# A nanobody against an Aha1-like C-terminal domain

## The starting design and its footprint

The starting design is a nanobody that lies across a loop of its target, touching a strand on one side and a helical stretch on the other. The target is an Activator of Hsp90 ATPase homologue 1/2-like C-terminal domain-containing protein from Hyphomicrobiales. Every verdict on binding comes from a computed assessment of a modelled interface, so neither structures nor outcomes are measurements.

Target sequence: MTRTLNAPRALVWKAWTEPEHIVRWWGPRNYTTKIIKQDVRVGGEWRYQQETPEGDAYVFIGKFLEVVEPEKLVNTFGVEGMFEDKTLVETHTFEERDGKTFYRSISRFDTIEERDGMVASGMEGGARESMDKLEELLADLQQA

Starting nanobody: EVQLVESGGGLVQAGGSLRLSCVASGINADVKHMAWYRQPPGNERDWVATIFNDGKFYADSVKGRFTVSRDNAKNTLYLQMNSLEPEDTATYYCWDIKKIIWGQGTLVTVSS

In silico complex, binder last:
């Protein structure tokens, strides 16, 4: 996935790493995100709880594999109770161009079957909505 | 108030097949986001398989031999187990990921 974000890379990095920002953009609209852990360092854990309007909850978990501020994050991604012995690996890159940030993400799975299963789960469908919310947050943060 | 009841366990020869069922009952019960776990005798519980909407996921030890599926009209989750090995001997549990509830388990014994 790629997206040009209308913000300096330093601000985009803060939005990705600081809990007070993450709660505002991470997840589909109408869902509530709570940050349980956000330890942004190699080997650090991240753990977010997302609650649906119906009151159900999912816990998203992972570890940071690479942290190269402000240009690259690599993390694992999982859901508690879903595939605890397996994780996908997400690579996020941020490149500053003309005062804006070119964002790219790549997801890597162990097998084609796991990629196809993740697509069929519908779980990645929320990523577009989250990115839309991120653009709104970045615009809001720059109105000072 | 949601209850999960597993069935279909039993004694089977190595190389054989079994199909486990897990019936969800109660107000608002469904089987959309479910997992199978197993606990071998004297060991910790291990993840086996997950169904999340149309997505299906398997532990490496069962990949190609086990298939998870469901029948939404019957609120029933299935685990088809083929090419069974003695190492598959365990009590098998179903688990509702979002409601954090377990079934009572069904014992599978695979003899050599």
């Amino acid at each position: 996935m790629t997206r040009t974000l209308n913000a300096p890379r330093a601000l985009v990095w803060k939005a990705w790493t600081e809990p007070e920002h993450i709660v505002r953009w991470w997840g589909p609209r109408n869902y509530t995100t709570k940050i349980i852990k956000q330890d942004v360092r190699v080997g650090g854990e991240w753990r977010y709880q997302q609650e649906t309007p119906e009151g159900d909850a999912y816990v998203f978990i992972g570890k940071f594999l690479e942290v190269v501020e402000p240009e690259k994050l690599v993390n694992t991604f999982g859901v508690e109770g879903m595939f605890e012995d397996k994780t996908l690996v997400e690579t996020h890159t941020f490149e500053e161009r003309d005062g804006k940030t070119f964002y790219r993400s790549i997801s890597r799975f162990d097998t084609i079957e796991e990629r196809d299963g993740m697509v069929a789960s519908g779980m990645e469908g929320g990523a577009r909505e989250s990115m839309d919310k991120l653009e709104e947050l970045l615009a809001d943060l720059q109105q000072a | 108030e949601v209850q999960l009841v597993e069935s279909g366990g039993g004694l089977v020869q190595a190389g054989g097949s079994l199909r486990l069922s897990c019936v969800a009952s109660g107000i608002n019960a469904d089987v959309k986001h479910m997992a199978w776990y197993r606990q071998p005798p004297g060991n910790e519980r291990d993840w086996v398989a997950t169904i999340f909407n149309d997505g299906k996921f398997y532990a490496d030890s069962v990949k190609g031999r086990f298939t998870v599926s469901r029948d939404n009209a019957k609120n029933t989750l299935y685990l088809q187990m083929n090419s069974l090995e003695p190492e598959d001997t365990a009590t098998y549990y179903c688990w509702d990921i979002k409601k954090i509830i377990w079934g009572q388990g069904t014992l599978v014994t695979v003899s050599s």

Numbering runs sequentially along each chain and follows no antibody scheme. The target loop, Glu80 to Lys86, presents Met82 to the binder's Trp47, Thr50, Phe52 and Phe57, and Gly81 to its Trp95 and Ile97. On the strand, target Tyr58 hydrogen-bonds with binder His33, and target Asp56 forms a salt bridge with binder Lys99. CDR2 reaches the helical stretch around target Gly117 to Ser121, while framework residues add polar contacts with target Glu84, Lys86 and Glu114.

Each candidate is built from the working design, the best so far, and compared with it.

## CDR1 and CDR2 around target Tyr58 and Met82

The first candidate puts glutamine in place of Phe52 and leucine in place of Lys56, both in CDR2. It underperforms the starting design in silico. Phe52 packs against target Tyr58, Met82, Ser121 and Met123, whereas Lys56 only grazes target Gly117. The candidate has no reliable modelled pose. Trading a ring for a polar amide in a largely nonpolar patch is the likelier cause, though the substitutions are not separated.

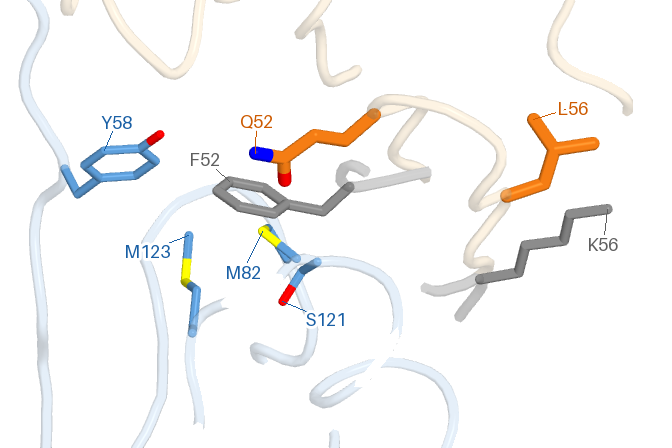
Glutamine in place of Phe52 and leucine in place of Lys56, with target Tyr58, Met82, Ser121 and Met123; in the close-ups, old side chains are gray, new ones orange and target residues blue. Only one of the repeated predictions is pictured each time, with dashes for its possible hydrogen bonds; the description keeps to bonds found in a majority of the models.

Tyrosine in place of His33, serine in place of Asp54 and tyrosine in place of Gly55 are together predicted to weaken binding. His33 supplies the hydrogen bond to target Tyr58, Asp54 lies against target Ala120 with a backbone hydrogen bond, and Gly55 skims the same helical stretch. Either new ring could crowd its neighbours, but no dependable pose shows whether it does.

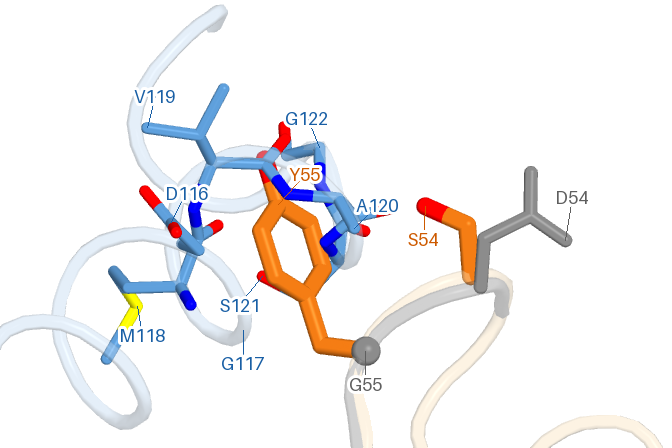
Serine in place of Asp54 and tyrosine in place of Gly55, overlaid on the earlier pose beside target Asp116 to Gly122.

With valine in place of Thr50, the nanobody is predicted to bind more weakly. Threonine packs on target Met82 and hydrogen-bonds to its backbone. Valine has nearly the same shape but no hydroxyl, so the missing bond may explain why this candidate finds no convincing pose.

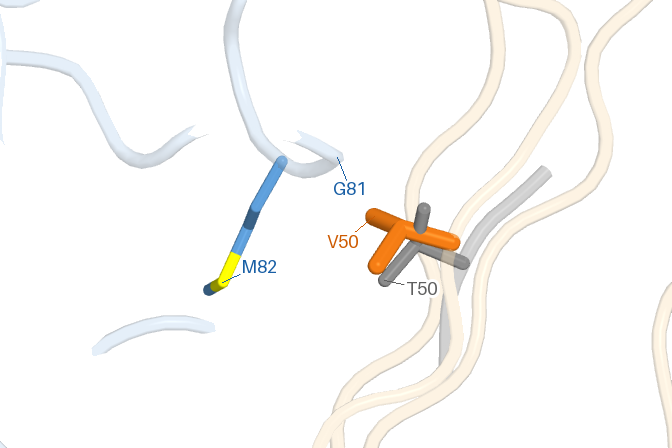
Valine in place of Thr50, with target Gly81 and Met82.

Lysine in place of His33, combined with tyrosine in place of Phe57, outperforms the starting design in silico. Lys33 keeps the hydrogen bond to target Tyr58. Tyr57 retains the packing on target Met82, Phe83 and Gly117, though not on Met118. Nearby, the binder's Trp47 and Thr50 gain hydrogen bonds to the backbone of target Gly81, and Trp47 also packs there. Binder Thr50 stops packing on target Met82, and binder Asn53 lets go of target Ser121.

The gain may reflect a closer seating on the loop, and cannot be assigned to either substitution. Both pass into the working design.

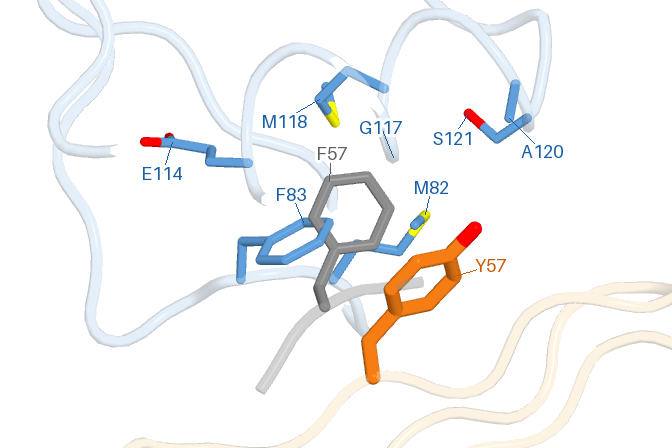
Tyrosine in place of Phe57, among target Met82, Phe83, Glu114, Gly117, Met118, Ala120 and Ser121.

On this new background, valine in place of Thr50 is predicted to weaken binding greatly. The threonine now hydrogen-bonds to the backbone of target Gly81, and without it no trustworthy pose emerges. With these neighbours, the hydroxyl again appears to matter.

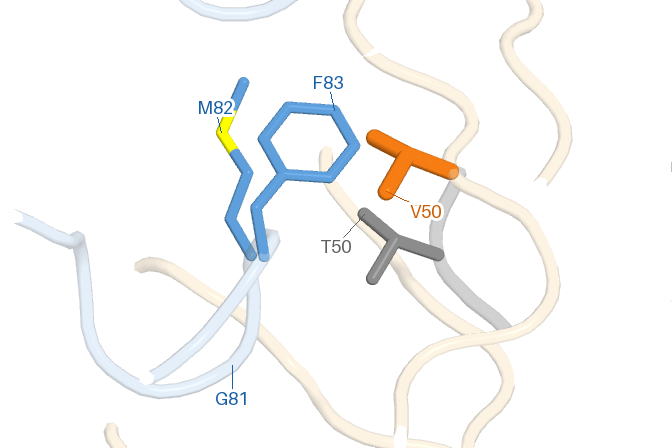
Valine in place of Thr50, beside target Gly81, Met82 and Phe83.

Proline in place of Phe52 and arginine in place of Tyr57 make a candidate that underperforms by a wide margin in silico. Both rings that CDR2 lays against target Met82 are gone, and the docking becomes uncertain. Proline also restricts the backbone, so lost packing and a distorted loop are both plausible causes.

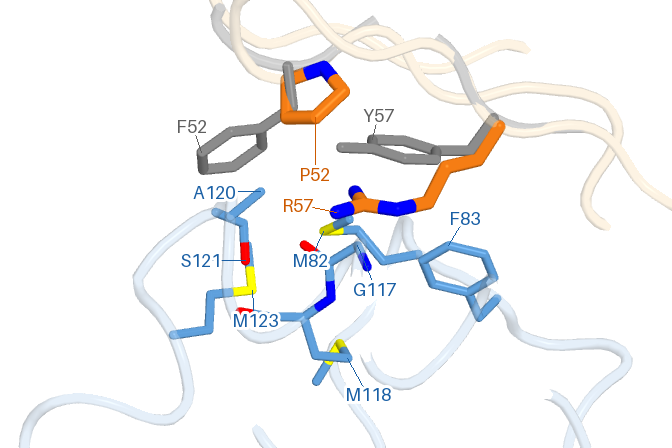
Proline in place of Phe52 and arginine in place of Tyr57, superposed on the earlier pose near target Met82, Phe83, Gly117, Ser121 and Met123.

Taken alone, arginine in place of Tyr57 is predicted to bind far more weakly. This substitution is therefore enough to unsettle the pose. The surface formed by target Met82, Phe83 and Gly117 probably suits a flat ring better than a flexible, charged chain, even with target glutamates nearby.

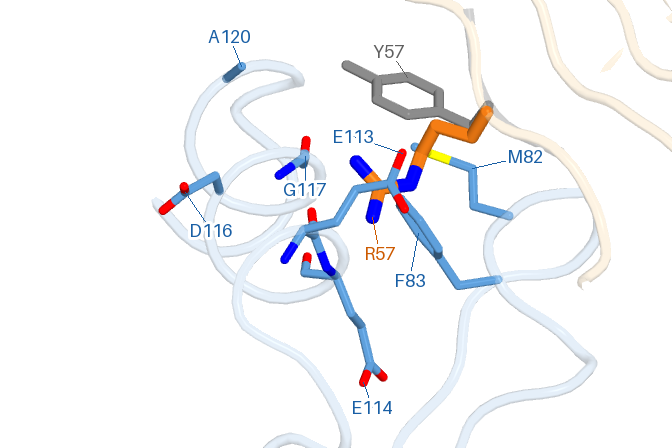
Arginine in place of Tyr57, set on the earlier pose with target Met82, Phe83, Glu113, Glu114 and Gly117.

## CDR3 and its neighbours along the strand and loop

The next candidate carries leucine in place of Tyr57, arginine in place of Ile97 and aspartate in place of Lys99. Binding is predicted to weaken sharply. Leucine offers less flat surface to the target loop, arginine brings charge to where Ile97 packs on target Tyr58 and Gly81, and aspartate would face target Asp56 with like charge where Lys99 makes a salt bridge. Any of these could account for the lack of a settled pose.

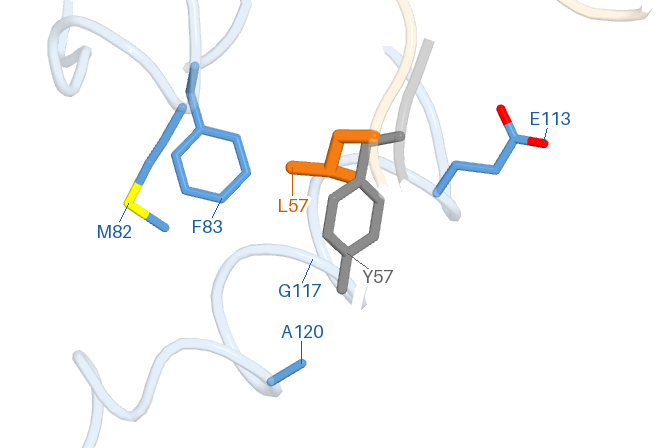
Leucine in place of Tyr57, with target Met82, Phe83, Glu113, Gly117 and Ala120.

Threonine in place of Trp95 with arginine in place of Lys98 underperforms heavily in silico. Trp95 covers target Gly81. Lys98 packs on target Asp56 and Tyr58 while its backbone hydrogen-bonds to that of target Ala57. Threonine may be too short to reach the loop, or arginine's broader tip may fit the strand poorly; the model yields no firm pose to distinguish them.

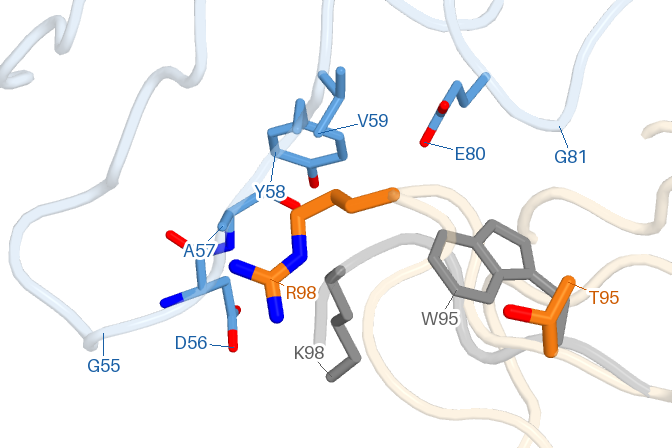
Threonine in place of Trp95 and arginine in place of Lys98, overlaid on the earlier pose beside target Gly55 to Val59, Glu80 and Gly81.

Valine in place of Thr50, asparagine in place of Gly55 and histidine in place of Trp95 are together predicted to strengthen binding. His95 exchanges tryptophan's packing on target Gly81 for a hydrogen bond to target Glu80, a natural partner for an imidazole donor. Val50 packs on Gly81 where threonine made a hydrogen bond, and Asn55 just brushes target Ala120. The binder's Ala35 and Ala59 gain contacts with target Gly81 and Asp85 respectively, while its Lys99 loses the salt bridge to target Asp56.

Valine, unfavorable twice on its own, is thus acceptable in this company. Perhaps the smaller ring at 95 lets the target loop settle differently, making the hydroxyl dispensable, but no single substitution can be credited. All three join the working design.

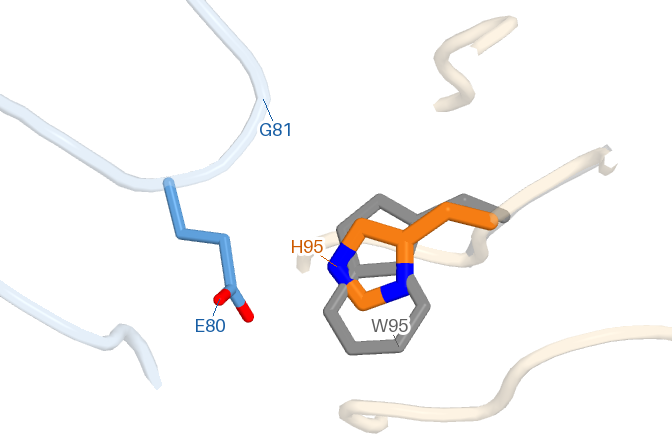
Histidine in place of Trp95, with target Glu80 and Gly81.

## The contacts at target Asp56 to Tyr58

With phenylalanine in place of Lys98, predicted binding is much weaker, and the pose is no longer well defined. Lysine can lay its hydrocarbon stem on target Tyr58 while carrying a positive charge near target Asp56. A rigid, neutral ring could in principle keep the backbone hydrogen bond to target Ala57, so the loss probably lies in side-chain shape or charge.

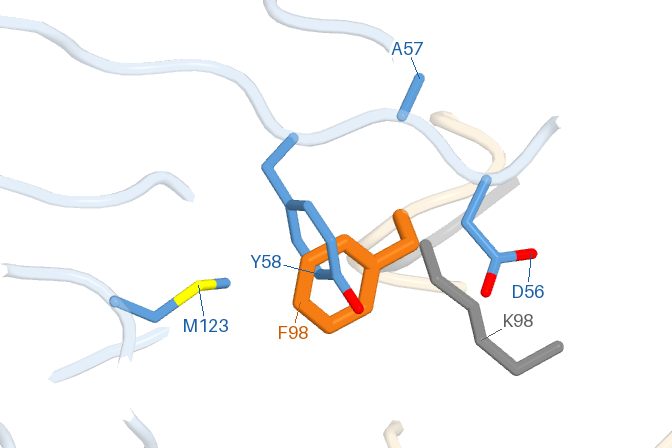
Phenylalanine in place of Lys98, placed on the earlier pose with target Asp56, Ala57, Tyr58 and Met123.

Tyrosine in place of Lys33 underperforms markedly in silico. Both histidine and lysine hydrogen-bond to target Tyr58 from this position, but neither candidate bearing tyrosine docks convincingly. Tyrosine can also donate a hydrogen bond, which suggests that its long, rigid ring misplaces the donor or takes up too much room.

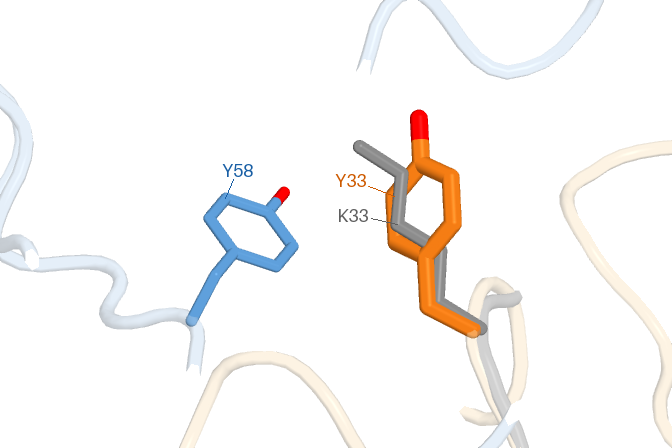
Tyrosine in place of Lys33, superposed on the earlier pose next to target Tyr58.

## The packing across the loop and strand

Proline in place of Phe52, aspartate in place of Tyr57 and threonine in place of Ile97 are predicted to weaken binding severely. The candidate gives up both CDR2 rings on target Met82 and makes the contact with target Tyr58 and Gly81 more polar. Aspartate would also sit near target Glu113, which Tyr57 now touches. No credible pose remains, and the individual costs are unknown.

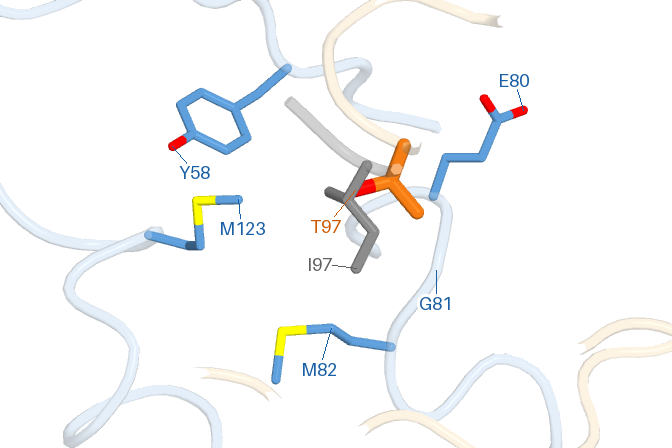
Threonine in place of Ile97, laid onto the earlier pose with target Tyr58, Glu80, Gly81, Met82 and Met123.

A candidate with phenylalanine in place of Val50, tyrosine in place of Asn55 and arginine in place of Ile100 is predicted to bind much more weakly. Val50 sits directly on target Gly81, Asn55 hardly meets target Ala120, and Ile100 packs on target Gln49, Ala57 and Val59. Every replacement is larger, so crowding is a reasonable guess, although the pose is too uncertain to locate it.

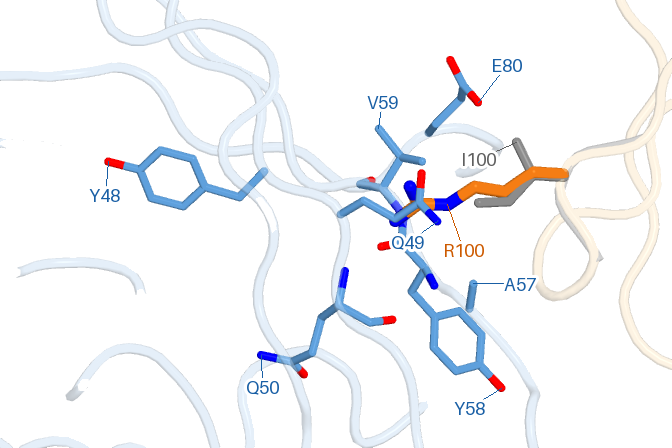
Arginine in place of Ile100, overlaid on the earlier pose near target Gln49, Ala57, Tyr58, Val59 and Glu80.

Valine in place of Ala35, tryptophan in place of Phe52 and histidine in place of Tyr57 together underperform substantially in silico, without a reliable pose. Valine adds bulk where Ala35 meets target Gly81. Both CDR2 positions stay aromatic, but the ring on target Met82 and Ser121 grows and the one on target Phe83 shrinks. Ring size may matter here, unless the valine alone is responsible.

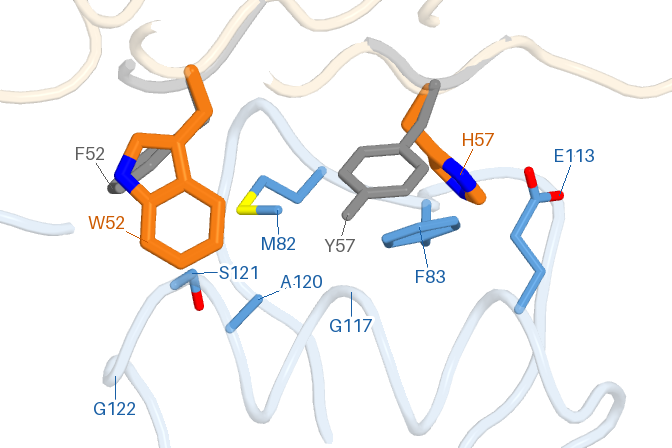
Tryptophan in place of Phe52 and histidine in place of Tyr57, set on the earlier pose with target Met82, Phe83, Glu113, Gly117 and Ser121.

With valine in place of Ala59, valine in place of Ile97 and glycine in place of Ile100, binding is predicted to weaken considerably. The first adds bulk against target Asp85, the second shortens the side chain on target Tyr58 and Gly81, and the third removes one from the target strand. Glycine may also loosen CDR3. Which change leaves the docking unresolved is unclear.

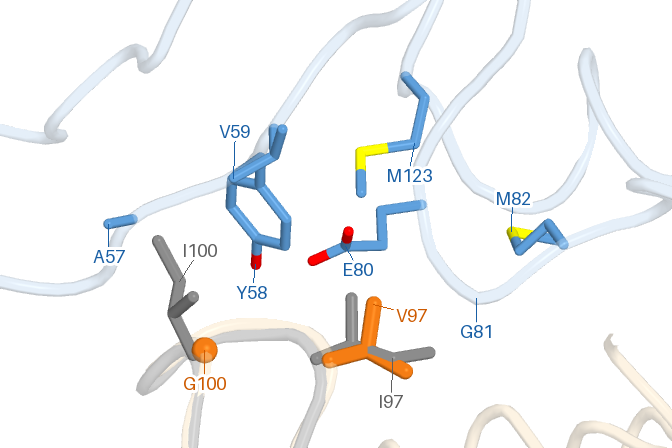
Valine in place of Ile97 and glycine in place of Ile100, superposed on the earlier pose beside target Ala57 to Val59 and Glu80 to Met82.

Tryptophan in place of Val50 and leucine in place of Lys98 give a candidate predicted to bind far more weakly, with no dependable pose. An indole is probably too large for the space valine fills against target Gly81. Leucine, like phenylalanine before it, removes the long, charged side chain beside target Asp56 and Tyr58. Either change could suffice.

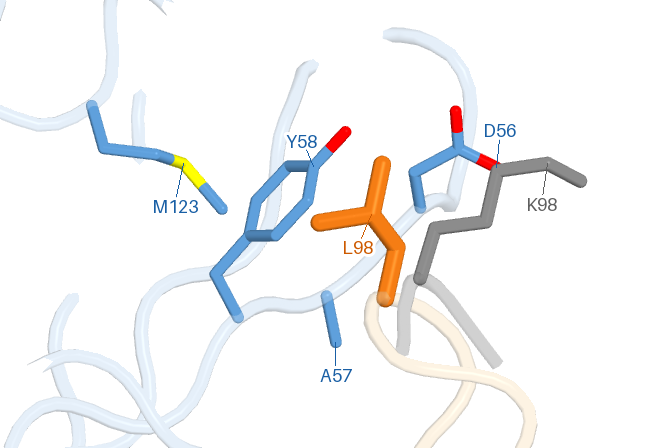
Leucine in place of Lys98, placed on the earlier pose with target Asp56, Ala57, Tyr58 and Met123.

With proline in place of Ile100, the nanobody is predicted to bind far more tightly. Proline keeps the packing on target Val59 but gives up isoleucine's contacts with target Gln49 and Ala57, so contacts alone do not explain the gain. Its ring may hold CDR3 in a shape that suits the strand. This would fit the poor showing of flexible glycine and arginine here, although both came with other substitutions. Proline is carried forward.

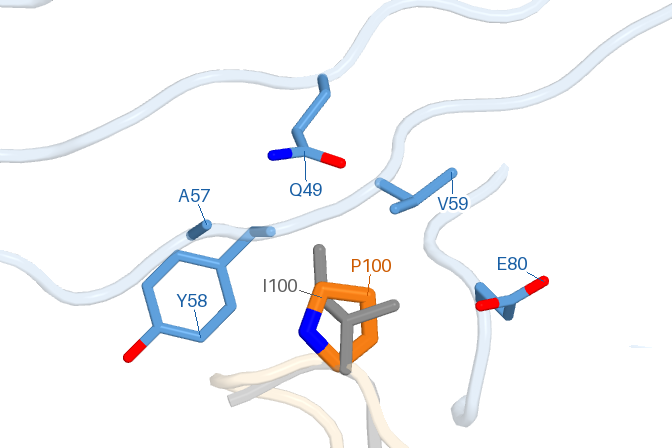
Proline in place of Ile100, with target Gln49, Ala57, Tyr58, Val59 and Glu80.

## The interface as a whole

The proline candidate is the best overall. It has a confidently modelled interface and far outperforms the starting design in silico, differing from it at Lys33, Val50, Asn55, Tyr57, His95 and Pro100.

Final nanobody: EVQLVESGGGLVQAGGSLRLSCVASGINADVKKMAWYRQPPGNERDWVAVIFNDNKYYADSVKGRFTVSRDNAKNTLYLQMNSLEPEDTATYYCHDIKKPIWGQGTLVTVSS

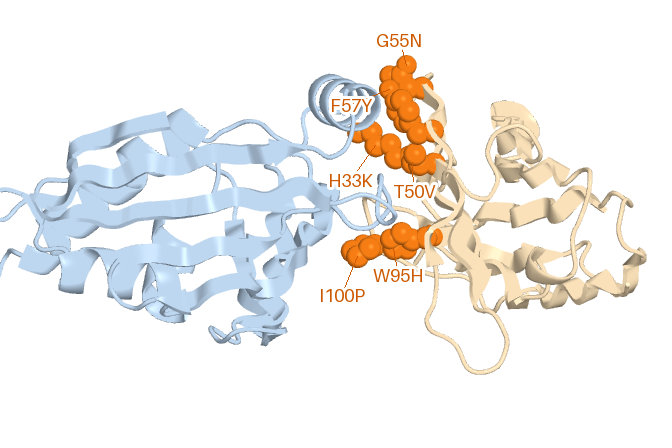
The final complex, with the target in pale blue, the binder in pale orange and the side chains that differ from the start as orange spheres.

The predictions favor a binder that closely covers the target loop from Glu80 to Lys86. Binder Phe52 and Tyr57 lay aromatic rings on target Met82, and framework Trp47 and Tyr37 add packing and hydrogen bonds to the target's Gly81 backbone. A hydrogen-bonding ring, His95, meets target Glu80, while framework Asp60 and Lys63 form salt bridges with target Lys86 and Glu113. Small side chains appear to suit positions 35 and 50, with valine at 50 favored only alongside Asn55 and His95.

Along the target strand, the predictions favor lysine at binder position 33 for the bond to target Tyr58, isoleucine at 97 for nonpolar packing, lysine at 98 beside target Asp56, and proline at 100 against target Val59.

The clearest things to avoid, each tested singly, are tyrosine at 33, arginine at 57, phenylalanine at 98 and valine at 50 without its accompanying changes. Replacing Phe52, shortening Ile97 and adding bulk against target Gly81 also look unfavorable, though that evidence comes only from combined substitutions.